A tryptophan is the lone aromatic residue in this site on L-rhamnose mutarotase from the Terrabacteria group, a mostly helical surface where nonpolar side chains mix with charged ones. The binder is an antibody Fv. All structures and binding effects described here are computed predictions, not measurements.

Target sequence: MQRILSRTRLRAGREHEYDQTHATIPPELAERLRGAGVANWSIWRDGQDLVHLIEVEDYRAMRRSLADDPVNAAWQDVINPLLEADDDYSGNDDGVPLVWTLEGQA

Starting Fv: VH: QVQLVQSGAEVKKPGASVKVSCKASGYTFKEHAINWMRQAPGQGLEWMGWINPRVGKIKYADKFQGRVTFTLDTSISTAYMELSRLRSDDTAVYYCARLDGRMGAFDYWGQGTLVTVSS VL: DVVMTQSPLSLPVTLGQPASISCRSSQSLDFSPGITFLHWYLQKPGQSPQLLIYKVSNRFSGVPDRFSGSGSGTDFTLKISRVEAEDVGVYYCMQNLYYPITFGQGTKLEIK

Predicted structure:
Amino acid sequence: MQRILSRTRLRAGREHEYDQTHATIPPELAERLRGAGVANWSIWRDGQDLVHLIEVEDYRAMRRSLADDPVNAAWQDVINPLLEADDDYSGNDDGVPLVWTLEGQA
Amino acid sequence: QVQLVQSGAEVKKPGASVKVSCKASGYTFKEHAINWMRQAPGQGLEWMGWINPRVGKIKYADKFQGRVTFTLDTSISTAYMELSRLRSDDTAVYYCARLDGRMGAFDYWGQGTLVTVSS
Amino acid sequence: DVVMTQSPLSLPVTLGQPASISCRSSQSLDFSPGITFLHWYLQKPGQSPQLLIYKVSNRFSGVPDRFSGSGSGTDFTLKISRVEAEDVGVYYCMQNLYYPITFGQGTKLEIK
């Protein structure tokens, strides 16, 4: 199980629209996320900045398997217009590098 | 020219297994899931599941779980479907089809493989 | 499972006349505004299925403009404005929102 931190950023003025749009996701997308190995996915918004915490079996594999999933593609068409840059489903990174954790210290 | 070419017709006895191949050409094999359908004589289409060549992930329709296996040989752009413990009601034409993620539909289909199960 | 119900199941048509095929789903196929996972295929005699219309109303490449699709929610229609001899075959609707993916029973279009 991996814990991945990722960031996206909203276009200015789209904060309220994002909160409303992403308050829930279609149940079918939630099932596709679980089928891709996602155990949990939380999103915090601080102004235009979105911080994602993703608990997933294999983050790169999850991104790659969803890249061509029609239900995920449809959701990205709803969300990406609100973002400064499209969310990256290439599977070519491991999110924001982890520097330190308390639980990692004996 | 996107093309999916399937293996030839098979005649099997009940209890045997069959393995159907689907060779893809004219596109980047890893970019599209391969779906499998079947069509019993005079009947409609039934979805059996898919395999995603990008990561090898598989979804089986519940009806076939435990009897069907999807595999790949990415070096030759080929997908395989194996159905075990065959019954007479497995007699059908079996199709592979490419999923296009943006359309959400099967844009190209193989020519079909007739599998006949008889004693 | 989402049940896809087509009507009519048999459709004899005079050449050059319009044809209309109905498809009804047991639950809504709408995913979000403007995005509905309903597709149409034609299986010509002796051939594999071929894609005609995706996401309700979008014609696949090479499909003549005499084919059009419409609908939303649970009710969908495929129309052929002027039937030609090459249009003979079995038409299927399909949904790809819910697993398992399901097809309608088919509508056999024949020339009178």

Binder residues carry H: or L: for the heavy or light chain, and target residues have no prefix. Numbering is sequential along each chain rather than by an antibody scheme. Each variant is built on and compared with the template, the best design so far.

## Variant 1: H:E31D

H:E31, in CDR-H1, only grazes target D68, and the replacement shortens it while keeping its charge. The H:E31D variant is predicted to bind far less avidly than the template. It has no reliable pose, and so marginal an original contact does not explain the loss. The template stays.

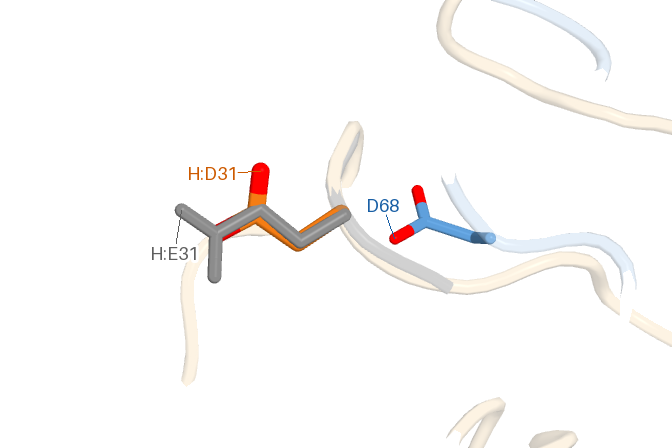
H:E31D laid onto the template's pose near target D68, with the old side chain gray, the new one orange and the target blue. The close-ups each come from a single predicted structure, whose polar contacts are dashed; some don't hold up in repeat predictions, and the text doesn't count them.

## Variant 2: H:R54Q/L:Y99K

H:R54 in CDR-H2 lies against R64 and forms a salt bridge with D68, while L:Y99 in CDR-L3 rests on R32. Modelled against the target, this variant shows a large loss in affinity and is dropped. Its placement is uncertain. Glutamine cannot keep the salt bridge, and lysine would put a positive charge beside R32, so either could be responsible.

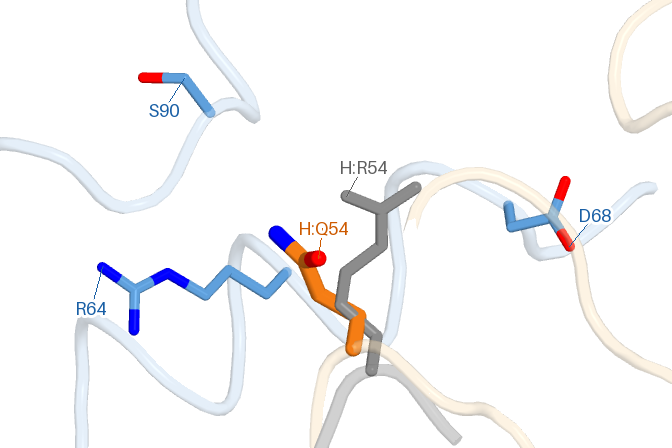
H:R54Q with target R64, D68 and S90.

## Variant 3: L:F31W/L:F37M

Both phenylalanines belong to CDR-L1: L:F31 contacts P26, V71, A74 and W75, and L:F37 covers P70, V71 and A74. With these replacements, the complex is expected to form far less readily. No dependable pose emerges. Tryptophan may be too bulky for this nonpolar patch, or methionine a poor substitute for a flat ring. Both phenylalanines stay.

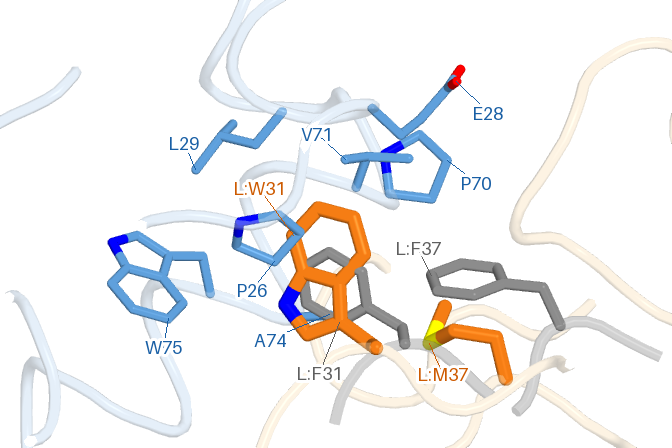
L:F31W/L:F37M with target P26, P70, V71, A74 and W75.

## Variant 4: L:S32L/L:Y98H

L:S32 in CDR-L1 just reaches V78, and L:Y98 in CDR-L3 brushes E28. Relative to the template, this variant is predicted to bind far better. L:L32 meets P26, W75 and V78, and L:H98 settles against E28. L:F31 also gains E28, and the L:N96 backbone hydrogen-bonds to R32. Leucine plausibly buries nonpolar surface that serine leaves open, though histidine may contribute too. This variant becomes the template.

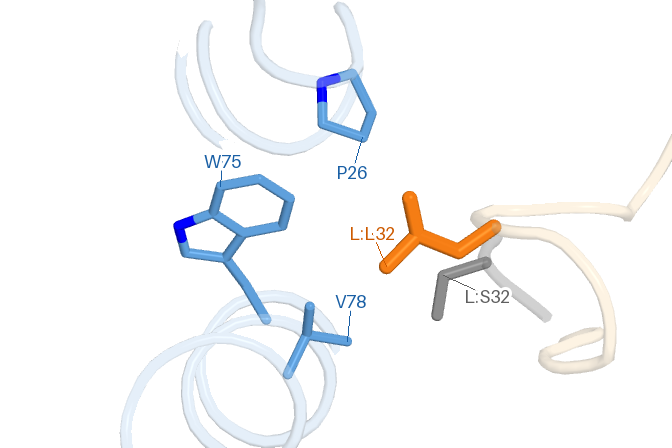
L:S32L with target P26, W75 and V78.

## Variant 5: H:L99Y/L:Y99Q

H:L99 in CDR-H3 sits on P70, and L:Y99 lies along R32. With this pair replaced, the binder ends up binding far worse in the prediction, and the template stands. There is no trustworthy pose to inspect. Tyrosine may crowd P70, or glutamine may give up a useful ring contact with R32.

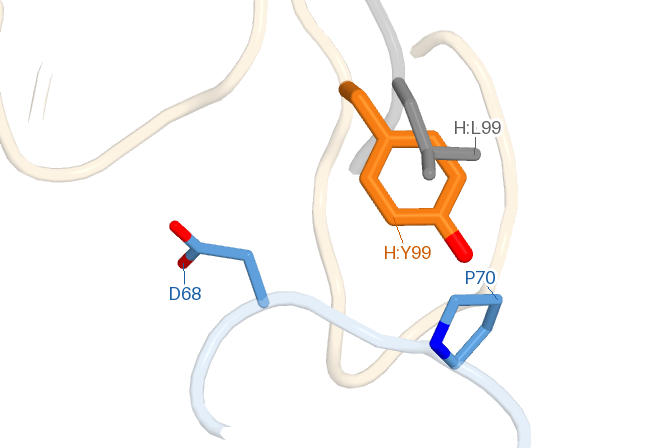
H:L99Y with target D68 and P70.

## Variant 6: H:G101Q/L:F31Y

H:G101 in CDR-H3 skims D68, P70 and A73, while L:F31 nestles among P26, E28, L29, V71, A74 and W75. Following these replacements, the modelled complex is about equally stable. H:Q101 leans on D68, and L:Y31 hydrogen-bonds to the V71 backbone but loses L29 and W75. Elsewhere, H:N52 hydrogen-bonds to D68 and L:L32 reaches A74. Gains and losses may cancel, and neither replacement is kept.

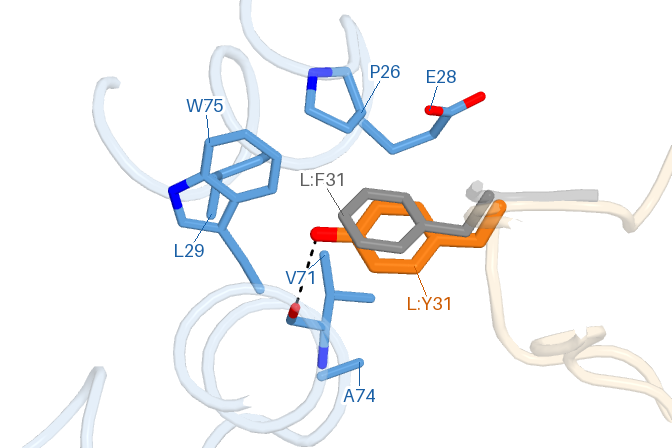
L:F31Y with target P26, E28, L29, V71, A74 and W75.

## Variant 7: L:L32I

L:L32 touches P26, W75 and V78, and isoleucine moves its branch nearer the backbone. The L:L32I variant is expected to bind about as well as the template. Of the three contacts, only W75 remains, which suggests that covering the tryptophan is the main job of this position. Leucine stays.

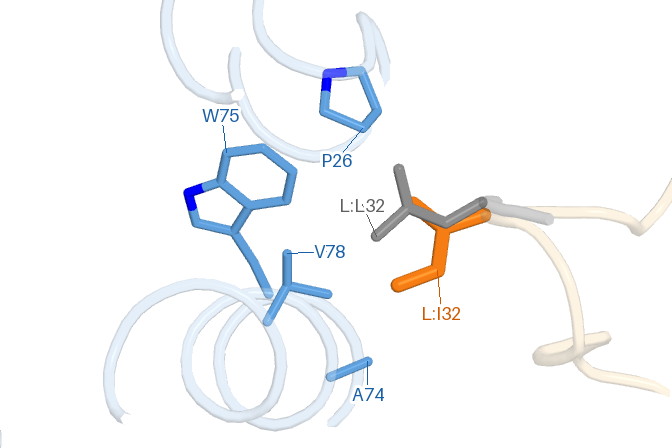
L:L32I with target P26, A74, W75 and V78.

## Variant 8: L:L97D

L:L97 in CDR-L3 rests against E28, and its backbone hydrogen-bonds to R32. The computed result for L:L97D is a large loss in affinity, so it is dropped. The variant cannot be placed with confidence. Aspartate probably costs both by removing nonpolar bulk and by bringing a negative charge next to E28.

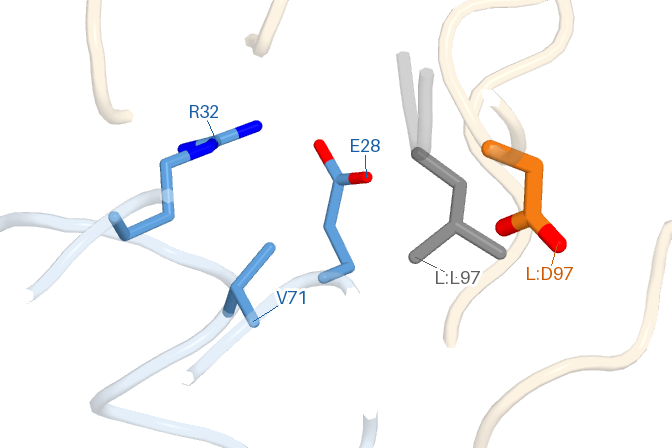
L:L97D with target E28, R32 and V71.

## Variant 9: H:G101K/L:I35V

H:G101 has only glancing contact with D68, P70 and A73, as does L:I35 of CDR-L1 with A74 and V78. If the binder takes both replacements, its complex is predicted to form more readily. H:K101 hydrogen-bonds to the A67 backbone and lies against D68. L:V35 hardly meets A74, and L:L32 loses P26. A positive side chain plausibly suits the area around D68, but its effect is not separated from that of valine. Both enter the template.

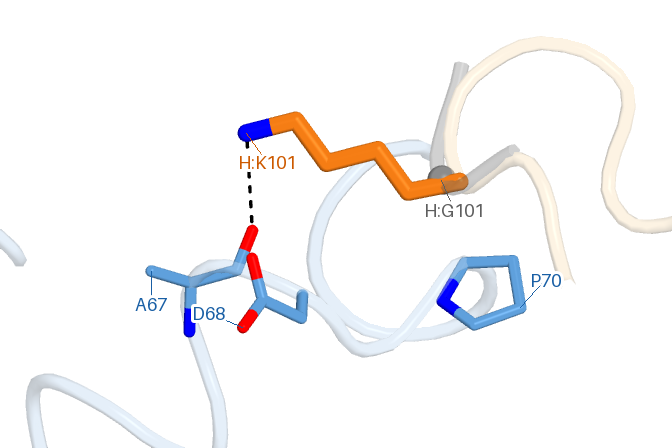
H:G101K with target A67, D68 and P70.

## Variant 10: H:N52L

In the current template, H:N52 of CDR-H2 hydrogen-bonds to D68. Relative to that design, H:N52L is predicted to bind better. Leucine trades the bond for contact with S65, while H:R54 adds packing against A67 and D68, and H:V55 reaches A61. The loop seems to seat more closely, outweighing the lost hydrogen bond. H:N52L is carried forward.

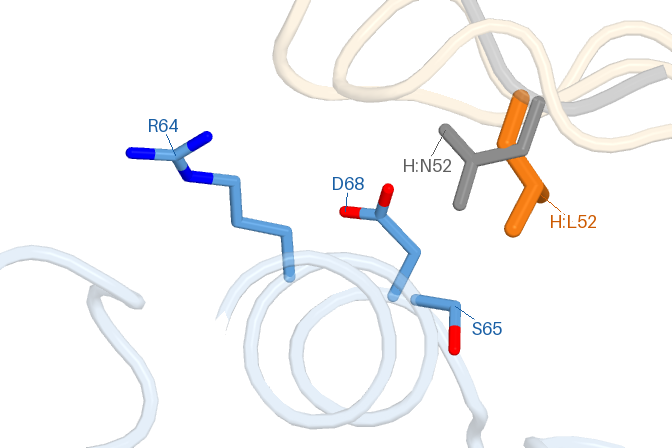
H:N52L with target R64, S65 and D68.

## Variant 11: H:K57Y/L:L97Q

H:K57 in CDR-H2 hydrogen-bonds to the G35 backbone, and L:L97 contacts E28 and, through its backbone, R32. As for this pair, the binder ends up with far worse predicted binding. H:Y57 leaves G35 for A61 and S65, while L:Q97 keeps both partners and adds a hydrogen bond to E28. L:L32 gains packing, but H:R54 loses A67, H:V55 loses S65 and L:F31 loses L29. The new contacts may come at the expense of the overall fit. Neither replacement is kept.

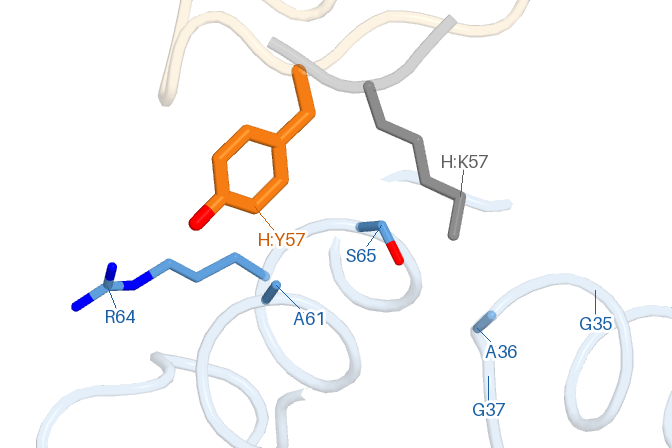
H:K57Y with target G35, A61 and S65.

## Variant 12: H:R102K/L:F37L

H:R102 in CDR-H3 forms a salt bridge with D77, and L:F37 covers P70 and V71. Following these replacements, the modelled complex is less stable, so the template stays. H:K102 preserves the bridge, but L:L37 only grazes V71. L:F31 loses W75 and L:N96 its bond to R32, although H:K101 gains A73 and L:L32 gains A74. The missing ring is a plausible cause, but a cost from the lysine cannot be excluded.

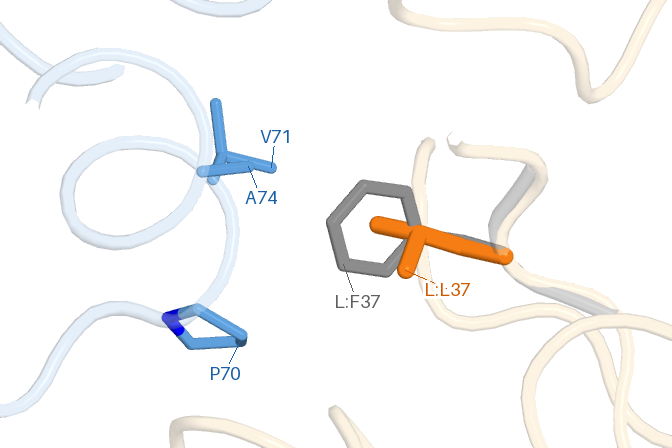
L:F37L with target P70, V71 and A74.

## Variant 13: H:L99Q/H:K101A

H:L99 rests on P70, while H:K101 contacts D68 and bonds to the A67 backbone. This variant is expected to bind about as well as the template. H:Q99 still meets P70, and H:A101 still meets D68 but loses the hydrogen bond. H:L52 gains D68, L:L32 regains P26 and L:F37 regains A74. The lysine's charge and bond thus appear dispensable here, perhaps offset by the added packing. The template is unchanged.

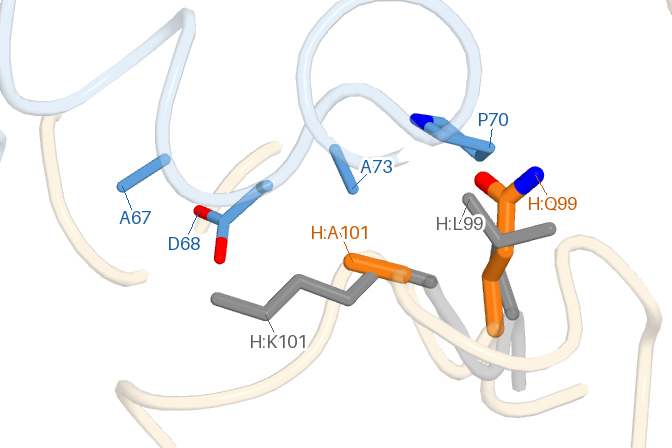
H:L99Q/H:K101A with target A67, D68, P70 and A73.

## Variant 14: H:G104F/L:F37V

H:G104 in CDR-H3 scarcely reaches P70, which L:F37 covers along with V71. Modelled against the target, this variant shows a large loss in affinity and is dropped. H:F104 takes over P70 and V71 and adds A74, while L:V37 has no lasting contact. H:K101 and H:R102 gain contacts around A73, but L:F31 loses L29 and W75, and H:R54 loses A67. A ring supplied by the heavy chain apparently cannot stand in for L:F37 without disturbing the fit.

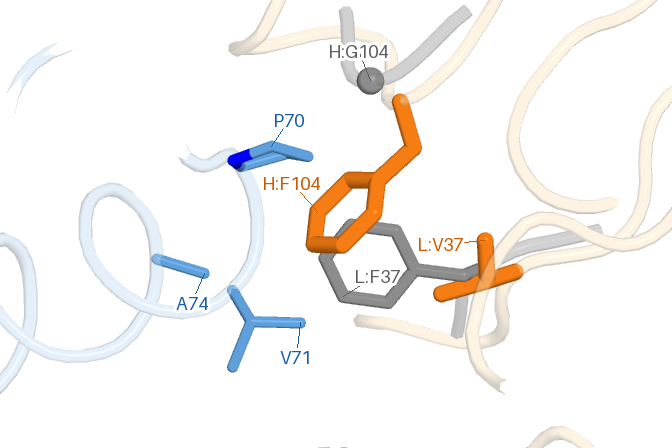
H:G104F/L:F37V with target P70, V71 and A74.

## Variant 15: H:R54K/L:L97G

H:R54 stretches along R64, A67 and D68, forming a salt bridge with the last, and L:L97 contacts E28 and R32. With both replaced, the complex is predicted to form far less readily. The salt bridge and the backbone bond to R32 survive, but both positions lose their packing. H:V55 also loses A61 and S65, and H:K57 its bond to G35. Those surviving polar links seem insufficient without the surrounding packing. The template stays.

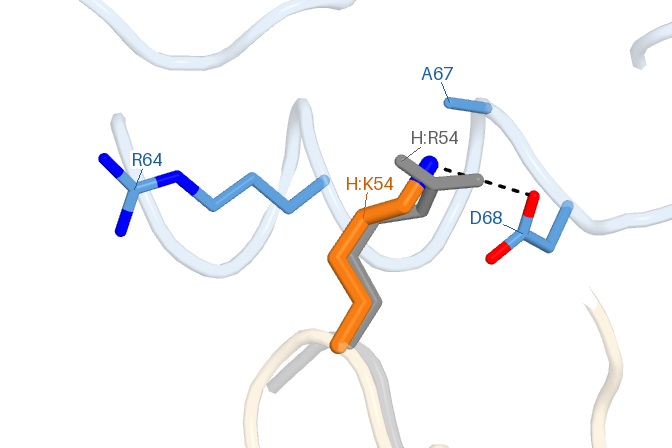
H:R54K with target R64, A67 and D68.

## Variant 16: L:F31W/L:F37L

L:F31 sits among P26, E28, L29, V71, A74 and W75, with L:F37 nearby on P70 and V71. Relative to the template, this variant is predicted to bind far worse and is dropped. No credible pose results. L:F37L accompanies a milder loss in variant 12, hinting that tryptophan adds a penalty, although neither replacement is tested alone.

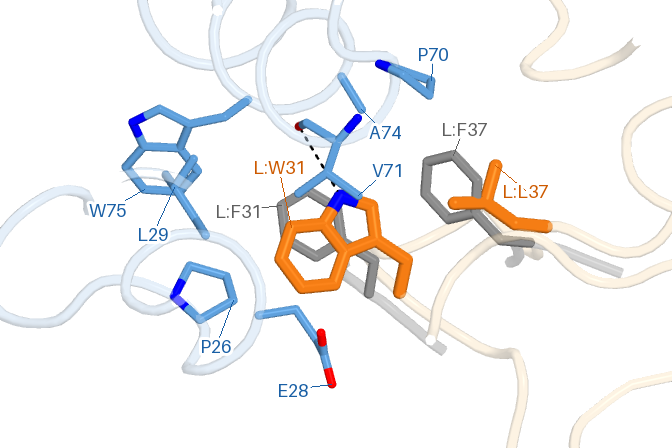
L:F31W/L:F37L with target P26, P70, V71, A74 and W75.

## Variant 17: L:F31I/L:L32A

These replacements shrink L:F31, which spans the patch from P26 to W75, and L:L32, which rests on W75. The binder ends up binding far worse in the prediction. L:I31 keeps only P26 and A74, and L:A32 makes no consistent contact. Uncovering W75 is a likely reason, and new packing by L:F37 on A74 and L:L97 on V71 apparently does not compensate. Neither replacement is kept.

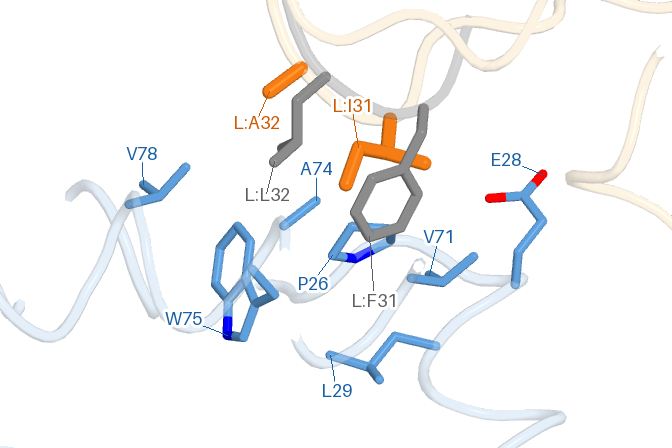
L:F31I/L:L32A with target P26, V71, A74, W75 and V78.

## The best design and what the target favors

The best design is variant 10, which carries H:N52L/H:G101K/L:S32L/L:I35V/L:Y98H. It is predicted to bind far better than the starting Fv, and its interface is modelled with confidence.

Final Fv: VH: QVQLVQSGAEVKKPGASVKVSCKASGYTFKEHAINWMRQAPGQGLEWMGWILPRVGKIKYADKFQGRVTFTLDTSISTAYMELSRLRSDDTAVYYCARLDKRMGAFDYWGQGTLVTVSS VL: DVVMTQSPLSLPVTLGQPASISCRSSQSLDFLPGVTFLHWYLQKPGQSPQLLIYKVSNRFSGVPDRFSGSGSGTDFTLKISRVEAEDVGVYYCMQNLHYPITFGQGTKLEIK

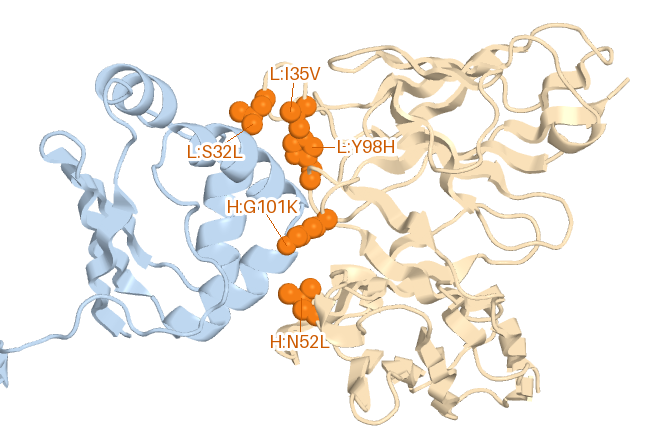
The whole final complex, with the target pale blue, the binder pale orange and the side chains that differ from the start as orange spheres.

The predictions favor nonpolar cover from CDR-L1 over P26, P70, V71, A74 and W75. That means phenylalanine at L:31 (tyrosine appears tolerated), leucine or isoleucine at L:32, and phenylalanine at L:37. Beside E28 and R32, the favored CDR-L3 has leucine at L:97, histidine at L:98 and tyrosine at L:99, with backbone hydrogen bonds to R32.

In the heavy chain, they favor close packing from A61 to D68, with leucine at H:52, valine at H:55, and an arginine at H:54 that supplies both packing and a salt bridge. H:K57 bonds to the G35 backbone and H:R102 pairs with D77. H:99 and H:101 look more permissive, accepting glutamine and alanine together in place of leucine and lysine.

The predictions argue directly against aspartate at L:97 or H:31. On the weaker evidence of paired replacements, they also disfavor tryptophan or isoleucine at L:31, losing the ring at L:37 or L:99, adding one at H:57, H:99 or H:104, and giving up H:R54 or L:L97, even where their polar contacts survive.